# Side-chain substitutions in a minibinder against a flavin reductase family protein

The site on this flavin reductase family protein from Sphingopyxis posed a problem of mixed chemistry. Exposed aliphatic and aromatic side chains lay beside loops rich in serine, glycine and arginine, so a binder had to cover nonpolar surface without stranding polar groups away from water. Nothing described here was made or assayed; all structures and outcomes were computed.

Target sequence: MEADVSSRLKQVLRYLPASVGIVTSYSLDGDEPVGLAMSAVMPMSLEPCSMAISINRSGSSYPSMISAGEFCLNLLDTDTYQFLEPFVGSRLREQRFGCDWQKHGKLWYIPNAPANIFCKIEKVVSYGTHDLVIGKVVELLTRPSSDLLCWADGSLGRFSRLQ

Starting binder, 93 residues: GSILEAFDKALSKLSDEDSKEGLRKALGYLFYFALNNYDDDEDADEVEDLIEKIFDALEDAADSDGDEAEEIAEKIAELADDLEDALDRFLRR

Here is the predicted structure of the unmutated complex.
């Protein structure tokens, strides 16, 4: 085979639409927010209400998130997709959090995002380079959204109804 | 303004569809990197350098027009190809 399985899987995943979000947590002392952009998000169950995320253990936010034991998932739409820009590469890290964020306890969240999902970590399962982190939902905020964001075909897009 | 504003502005200055597609490809690789948690500077220096060059070129294109914008868009397309290659090498680590 000229292409290995991982290269072929990367191409096939272009056909798997994913949600787009920013997952936030906080530093060990609780004083500073941390976060990462993510498309590896799924609902886990409604009993208990839970979310799952796949997080790279080598990422800079991983130690803080595991130590904090909680995270907020901010789902994005076309009015909030600009929040992703400071998460593109490490050079803009100091611009990730600012006055356009708010706090719920120690967790920072995007107040105009269509959804903010506040989770306590209940289970962590290591596999390969990533941990599957399962969080029980303890609080929710929601708002009417603009067009929802999707990640598909190697690009950031918006959801359109068939009808 | 922001890089996303620069992208929208630069895109609006182009008439050539290949140039527009080059910009879209570059933006796609930028967000691919972000969404896959690749923020280890020690392992990603080449990728980070290309990202900076693309950001700078997008701002230049947003502040240009006509043939100049199309020329900068060609540069961005070349940087996007370089970024794709760098991302492929990075993922093999």
């Amino acid at each position: 085979m000229e292409a290995d399985v991982s290269s072929r899987l990367k191409q096939v995943l272009r056909y798997l639409p994913a949600s787009v979000g920013i997952v936030t947590s906080y530093s060990l002392d609780g004083d500073e927010p941390v976060g990462l952009a993510m498309s590896a998000v799924m609902p886990m169950s409604l009993e208990p209400c839970s979310m799952a995320i796949s997080i790279n253990r080598s990422g800079s936010s991983y130690p803080s998130m595991i130590s904090a034991g909680e995270f907020c998932l901010n789902l994005l739409d076309t009015d909030t997709y600009q929040f992703l820009e400071p998460f593109v590469g490490s050079r803009l890290r100091e611009q990730r959090f600012g006055c356009d964020w708010q706090k719920h306890g120690k967790l920072w969240y995007i107040p105009n995002a269509p959804a903010n999902i506040f989770c306590k970590i209940e289970k962590v399962v290591s596999y390969g380079t990533h941990d599957l982190v399962i969080g029980k939902v303890v609080e929710l905020l929601t708002r009417p959204s603009s067009d929802l964001l999707c990640w598909a075909d190697g690009s950031l897009g918006r959801f359109s109804r068939l009808q | 303004g922001s890089i996303l504003e620069a992208f929208d502005k630069a895109l609006s200055k182009l008439s050539d569809e290949d140039s527009k597609e080059g910009l879209r490809k570059a933006l796609g690789y930028l967000f691919y990197f972000a969404l896959n948690n690749y923020d280890d500077d020690e392992d990603a220096d080449e990728v980070e350098d290309l990202i900076e060059k693309i950001f700078d070129a997008l701002e230049d294109a947003a502040d240009s027009d006509g043939d100049e914008a199309e020329e900068i868009a060609e540069k961005i397309a070349e940087l996007a190809d370089d970024l794709e290659d760098a991302l492929d090498r990075f993922l093999r680590r």

In the starting model, the binder's second helix laid Phe31, Tyr32 and Leu35 against target Trp151, while binder Leu30, Phe31, Ala34 and Phe55 gathered around target Val88. The first helix reached target Tyr81, Gln82 and Glu85. A script chose the substitutions, and each candidate was built from and compared with the incumbent, the best design up to that point.

## Candidate 1

Changing alanine 34 to serine, in the second helix, was computed to be unfavorable. Serine still touched target Val88 and added hydrogen bonds to the target backbone at Phe87 and Gly89, but binder Leu30 lost contact with that valine. The new bonds may not have repaid the cost of removing a hydroxyl from water.

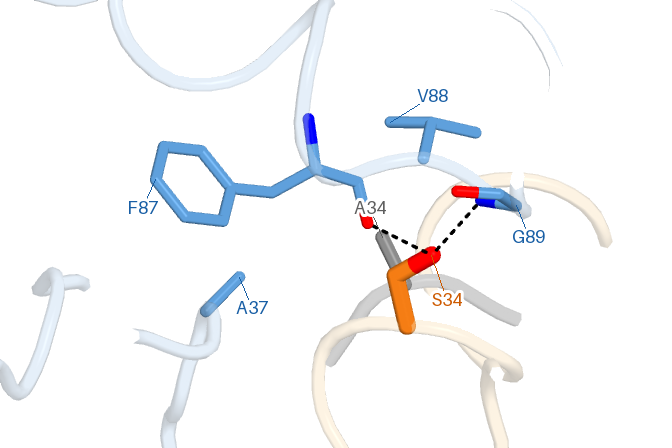
Alanine 34 to serine, with the old side chain gray, the new one orange, and target Ala37, Phe87, Val88 and Gly89 blue. Only one of the repeated predictions is pictured each time, with dashes for its possible hydrogen bonds; the discussion ignores those that don't recur across predictions.

## Candidate 2

The substitution of leucine 35 to tryptophan was far inferior by the score. Both side chains met target Ala37, Met38, Ser39 and Trp151, so the contacts alone did not explain the loss. The rigid double ring was plausibly too large for this space.

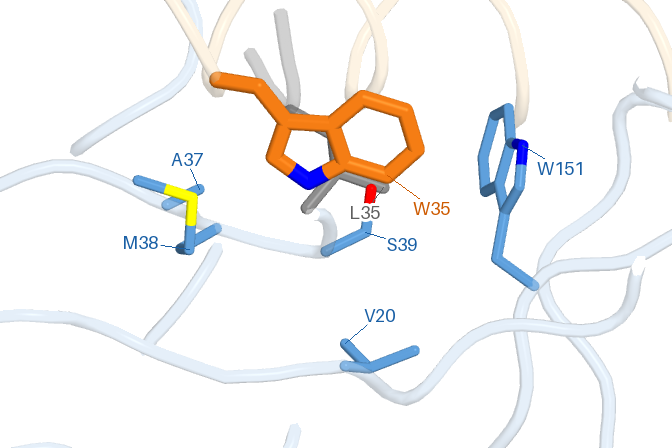
Leucine 35 to tryptophan, with target Val20, Ala37, Met38, Ser39 and Trp151.

## Candidate 3

Isoleucine 3 to histidine and phenylalanine 55 to valine were together computed to be unfavorable. In the first helix, His3 retained the contacts with target Glu85 and added target Leu92. In the third, Val55 touched target Arg91 instead of Val88. Uncovering that nonpolar target residue may have been costly, although the two substitutions were not separated.

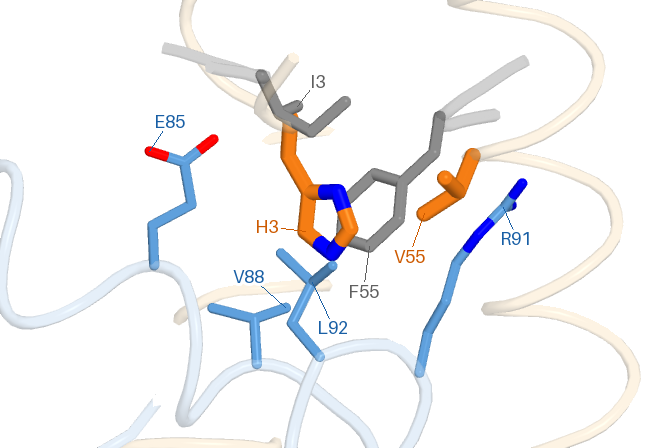
Isoleucine 3 to histidine and phenylalanine 55 to valine, with target Glu85, Val88, Arg91 and Leu92.

## Candidate 4

A loop substitution, aspartate 41 to asparagine, left the score essentially unchanged. The aspartate had lacked a consistent partner, whereas the amide rested against target Ser58. Target Arg93 lost its salt bridge to binder Asp39 and met binder Asp40 instead, so gains and losses may have cancelled. The starting design remained the incumbent.

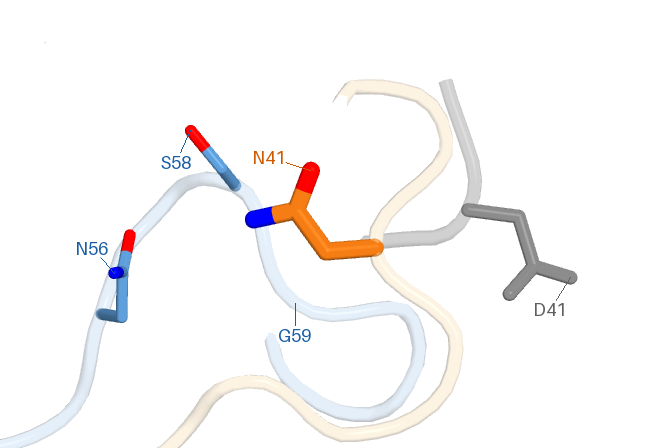
Aspartate 41 to asparagine near target Asn56, Ser58 and Gly59, with the old binder overlaid on the new pose.

## Candidate 5

Combining leucine 35 to arginine with aspartate 39 to glycine was computed to be strongly unfavorable. The binder could not be placed reliably, so no new contacts could be assigned. One substitution put a charge where leucine had covered nonpolar surface, and the other removed a carboxylate that had engaged target Ser60 and Arg93. Either could have caused the loss.

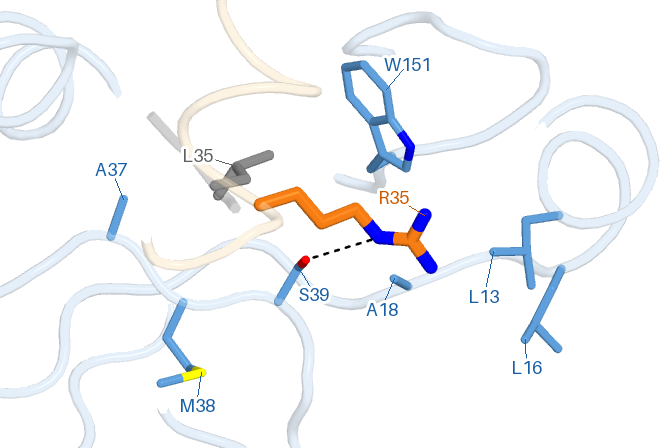
Leucine 35 to arginine, with target residues including Ala37, Met38, Ser39 and Trp151.

## Candidate 6

Leucine 4 to phenylalanine, paired with leucine 30 to methionine, was superior by the score, and both were carried forward. Their partners stayed the same: target Tyr81 and Gln82 for position 4, and target Val88 for position 30. An aromatic ring beside tyrosine, or a flexible thioether around valine, may have fitted more closely, but neither could be credited alone.

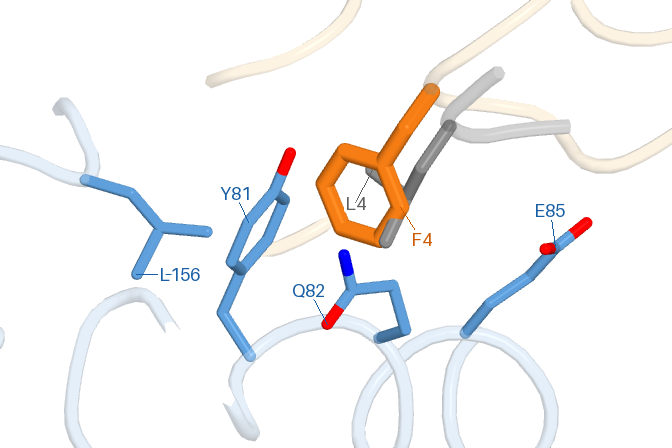
Leucine 4 to phenylalanine, with target Tyr81, Gln82, Glu85 and Leu156.

## Candidate 7

With glycine 1 to methionine and aspartate 41 to methionine, the candidate scored about level with the incumbent and was not retained. Gly1 had grazed target Glu85, and Met1 found no stable partner. Position 41, which in this incumbent hydrogen-bonded to target Ser58, now lay against target Asn56 and Ser58, perhaps an even trade of polar for nonpolar contact.

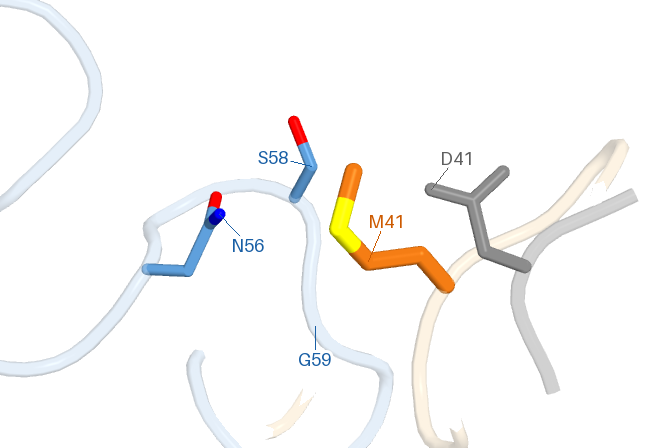
Aspartate 41 to methionine, with target Asn56, Ser58 and Gly59.

## Candidate 8

Changing phenylalanine 55 to tryptophan was computed to be favorable and produced a new incumbent. Phenylalanine had touched target Val88 and Arg91; the indole kept both and extended to target Glu85 and Leu92. The broader ring probably covered more nonpolar surface, including the aliphatic stems of charged side chains. Nearby, binder Glu48 exchanged a hydrogen bond to the backbone of target Ser90 for a salt bridge with target Arg93.

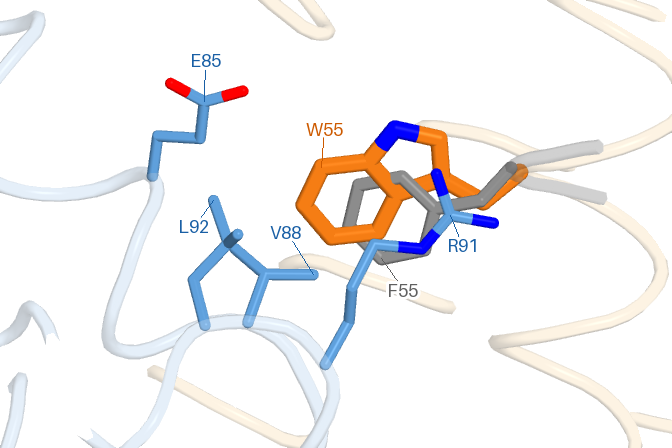
Phenylalanine 55 to tryptophan, with target Glu85, Val88, Arg91 and Leu92.

## Candidate 9

The substitution of phenylalanine 4 to valine was inferior by the score. The incumbent's ring spanned target Tyr81, Gln82 and Leu156, whereas valine met only target Tyr81 and Glu85. The short, branched side chain apparently could not bridge from the target helix to the strand bearing Leu156, and Phe4 was kept.

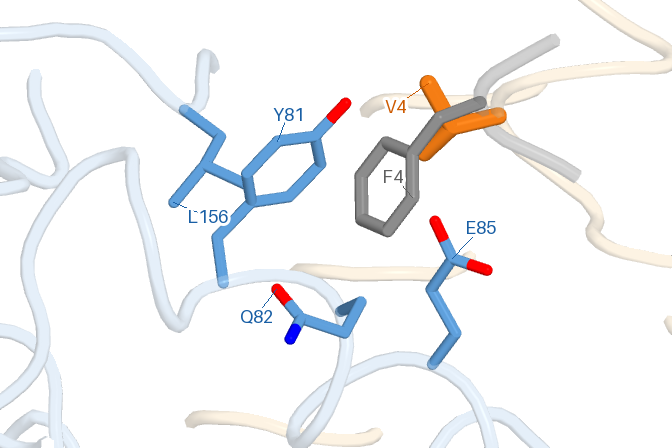
Phenylalanine 4 to valine, with target Tyr81, Gln82, Glu85 and Leu156.

## Candidate 10

In the second helix, phenylalanine 31 to isoleucine was superior by the score and entered the incumbent. Isoleucine stayed against target Trp151 and Leu156 but gave up target Leu84 and Val88, while binder Phe4 gained target Leu84 and Glu85. The smaller residue may have let the neighboring ring settle, improving the joint fit even as its own reach shrank.

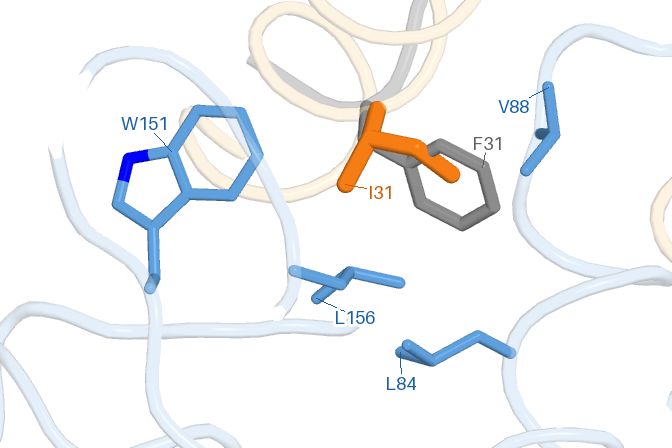
Phenylalanine 31 to isoleucine, with target Leu84, Val88, Trp151 and Leu156.

## Candidate 11

Isoleucine 3 to leucine was computed to be neutral and was not adopted. Leucine touched target Val88 as well as Glu85, and the backbone hydrogen bond to that glutamate passed from binder position 3 to Phe4. Binder Trp55 lost contact with the same glutamate, suggesting that the isomer merely redistributed interactions.

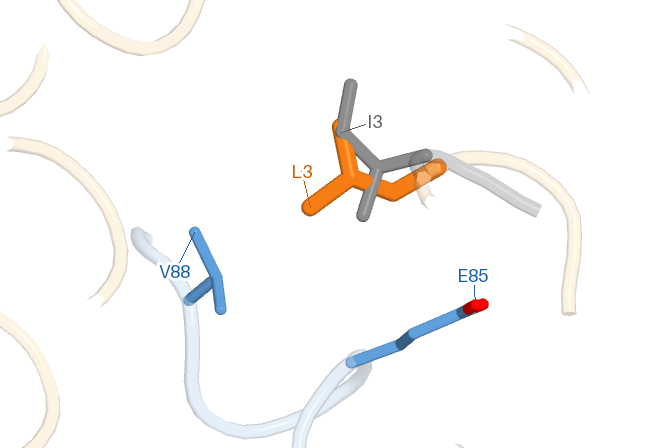
Isoleucine 3 to leucine, with target Glu85 and Val88.

## Candidate 12

Leucine 35 to phenylalanine together with glutamate 52 to aspartate made no clear difference to the score, and the incumbent stood. The ring kept target Ala37, Met38 and Trp151 and added target Val20 and Ser39. In the third helix, the shorter acid preserved the salt bridge to target Arg91, with a backbone hydrogen bond in place of packing. Both residues seemed to fill their predecessors' roles.

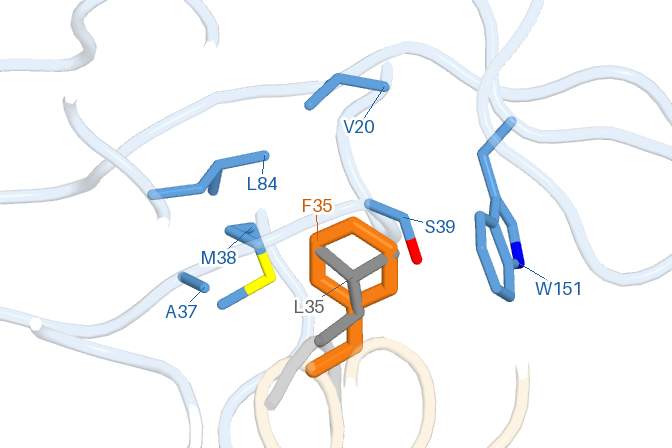
Leucine 35 to phenylalanine, with target Val20, Ala37, Met38, Ser39, Leu84 and Trp151.

## Candidate 13

On its own, leucine 35 to phenylalanine was also computed to be neutral, so Leu35 stayed. The ring added target Ser39 to leucine's partners, while binder Asp40 lost a hydrogen bond to target Ser60 and binder Asn37 gained bonds to that region. Given the earlier tryptophan result, the space appeared to tolerate a single ring without rewarding it.

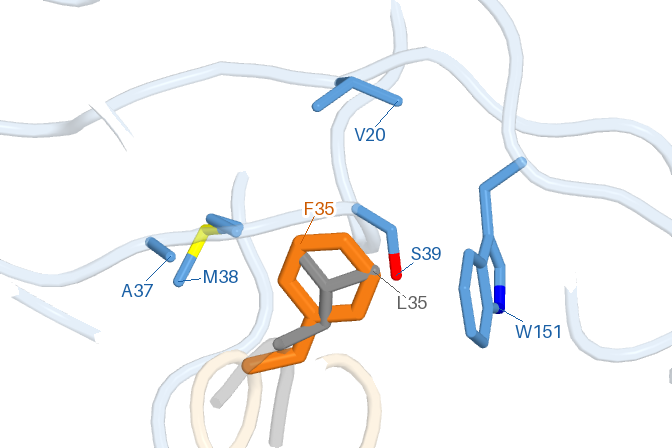
Leucine 35 to phenylalanine, with target Val20, Ala37, Met38, Ser39 and Trp151.

## Candidate 14

Alanine 34 to serine, applied to the current incumbent, was again inferior by the score. The hydroxyl bonded to the target backbone at Phe87 and Gly89 as before, and this time the residue lost its own contact with target Val88. The same outcome in two backgrounds suggested that nonpolar packing mattered more here than added hydrogen bonds.

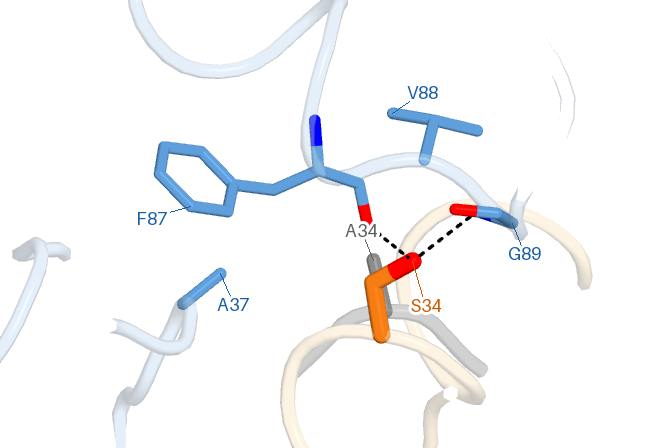
Alanine 34 to serine, with target Ala37, Phe87, Val88 and Gly89.

## Candidate 15

Changing tryptophan 55 to glutamate was computed to be highly unfavorable. Glutamate formed hydrogen bonds with target Ser90 and a salt bridge with target Arg91, but abandoned target Glu85, Val88 and Leu92. Binder Glu52 lost its own bridge to that arginine, and binder Phe4 lost target Gln82 and Leu156. Charge pairing seemed a poor replacement for the indole's broad nonpolar face.

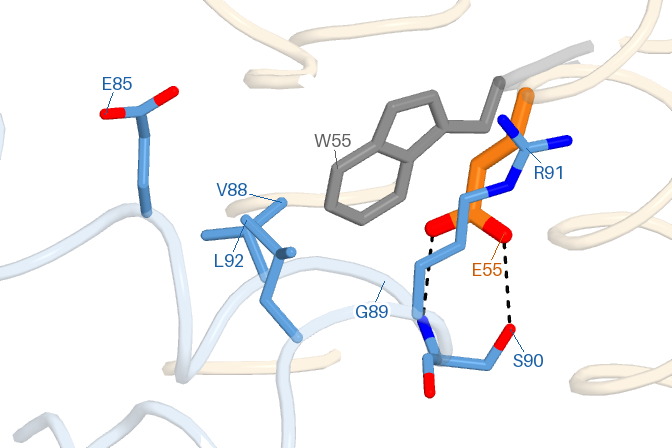
Tryptophan 55 to glutamate, with target Glu85, Val88, Gly89, Ser90, Arg91 and Leu92.

## Candidate 16

Aspartate 41 to methionine combined with arginine 92 to histidine was superior by the score, and both were retained. Met41 again replaced a hydrogen bond to target Ser58 with packing against target Asn56 and Ser58. In the binder's fourth helix, Arg92 had formed a salt bridge with target Asp4 and a hydrogen bond with target Ser7, whereas histidine only brushed target Ser6. These contacts did not readily explain the gain. Met41 had earlier been part of a neutral pair, but in another background, so neither substitution was isolated.

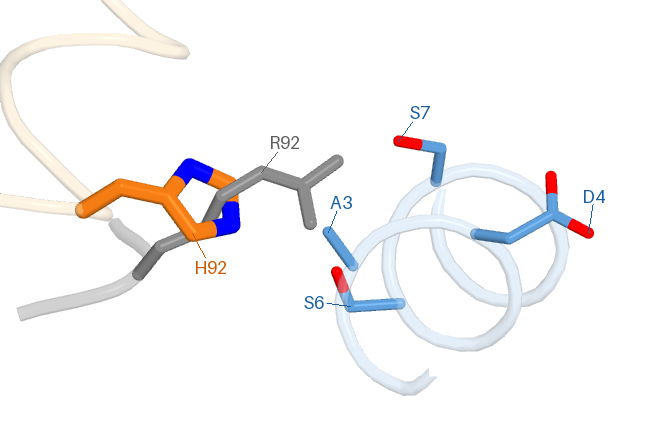
Arginine 92 to histidine, with target Ala3, Asp4, Ser6 and Ser7.

## Candidate 17

In the first helix, aspartate 8 to leucine scored about the same as the incumbent and was not kept. Both side chains made only glancing contact with target Tyr81, so the position was probably too peripheral for this change in polarity to matter.

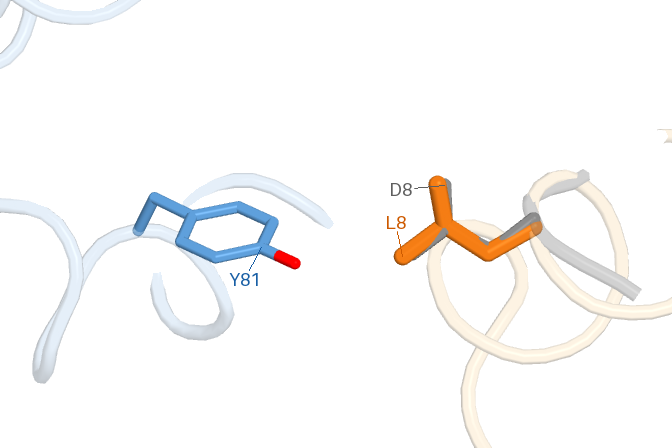
Aspartate 8 to leucine, with target Tyr81.

## The final design and the target's preferences

Candidate 16 was the best design overall, far superior to the start by the score and with a confidently predicted interface. It carried leucine 4 to phenylalanine, leucine 30 to methionine, phenylalanine 31 to isoleucine, aspartate 41 to methionine, phenylalanine 55 to tryptophan and arginine 92 to histidine.

Final sequence: GSIFEAFDKALSKLSDEDSKEGLRKALGYMIYFALNNYDDMEDADEVEDLIEKIWDALEDAADSDGDEAEEIAEKIAELADDLEDALDRFLHR

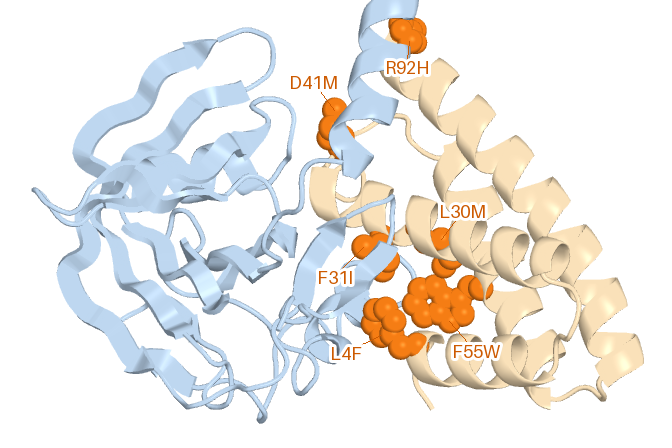
The final complex, with the target pale blue, the binder pale orange and the side chains that differ from the start as orange spheres.

The predictions favored a nonpolar core with each side chain sized to its position. On the binder, this meant tryptophan at 55 over target Val88, Arg91 and Leu92; phenylalanine at 4 between target Tyr81 and Leu156; isoleucine at 31 and leucine or phenylalanine at 35 against target Trp151; and alanine at 34, which joined Met30 against target Val88.

A largely acidic rim surrounded this core in the final model. Binder Asp40 and Glu48 hydrogen-bonded to target serines, while binder Glu52, Asp56 and Glu59 paired with target Arg91, although their individual contributions were not isolated.

The predictions disfavored serine at binder position 34, tryptophan at 35, valine at 4 and glutamate at 55. Valine at 55, histidine at 3, arginine at 35 and glycine at 39 appeared only in unfavorable pairs and so remained suspect. Within the core, well-fitted nonpolar coverage was predicted to serve binding better than extra hydrogen bonds or salt bridges gained at its expense.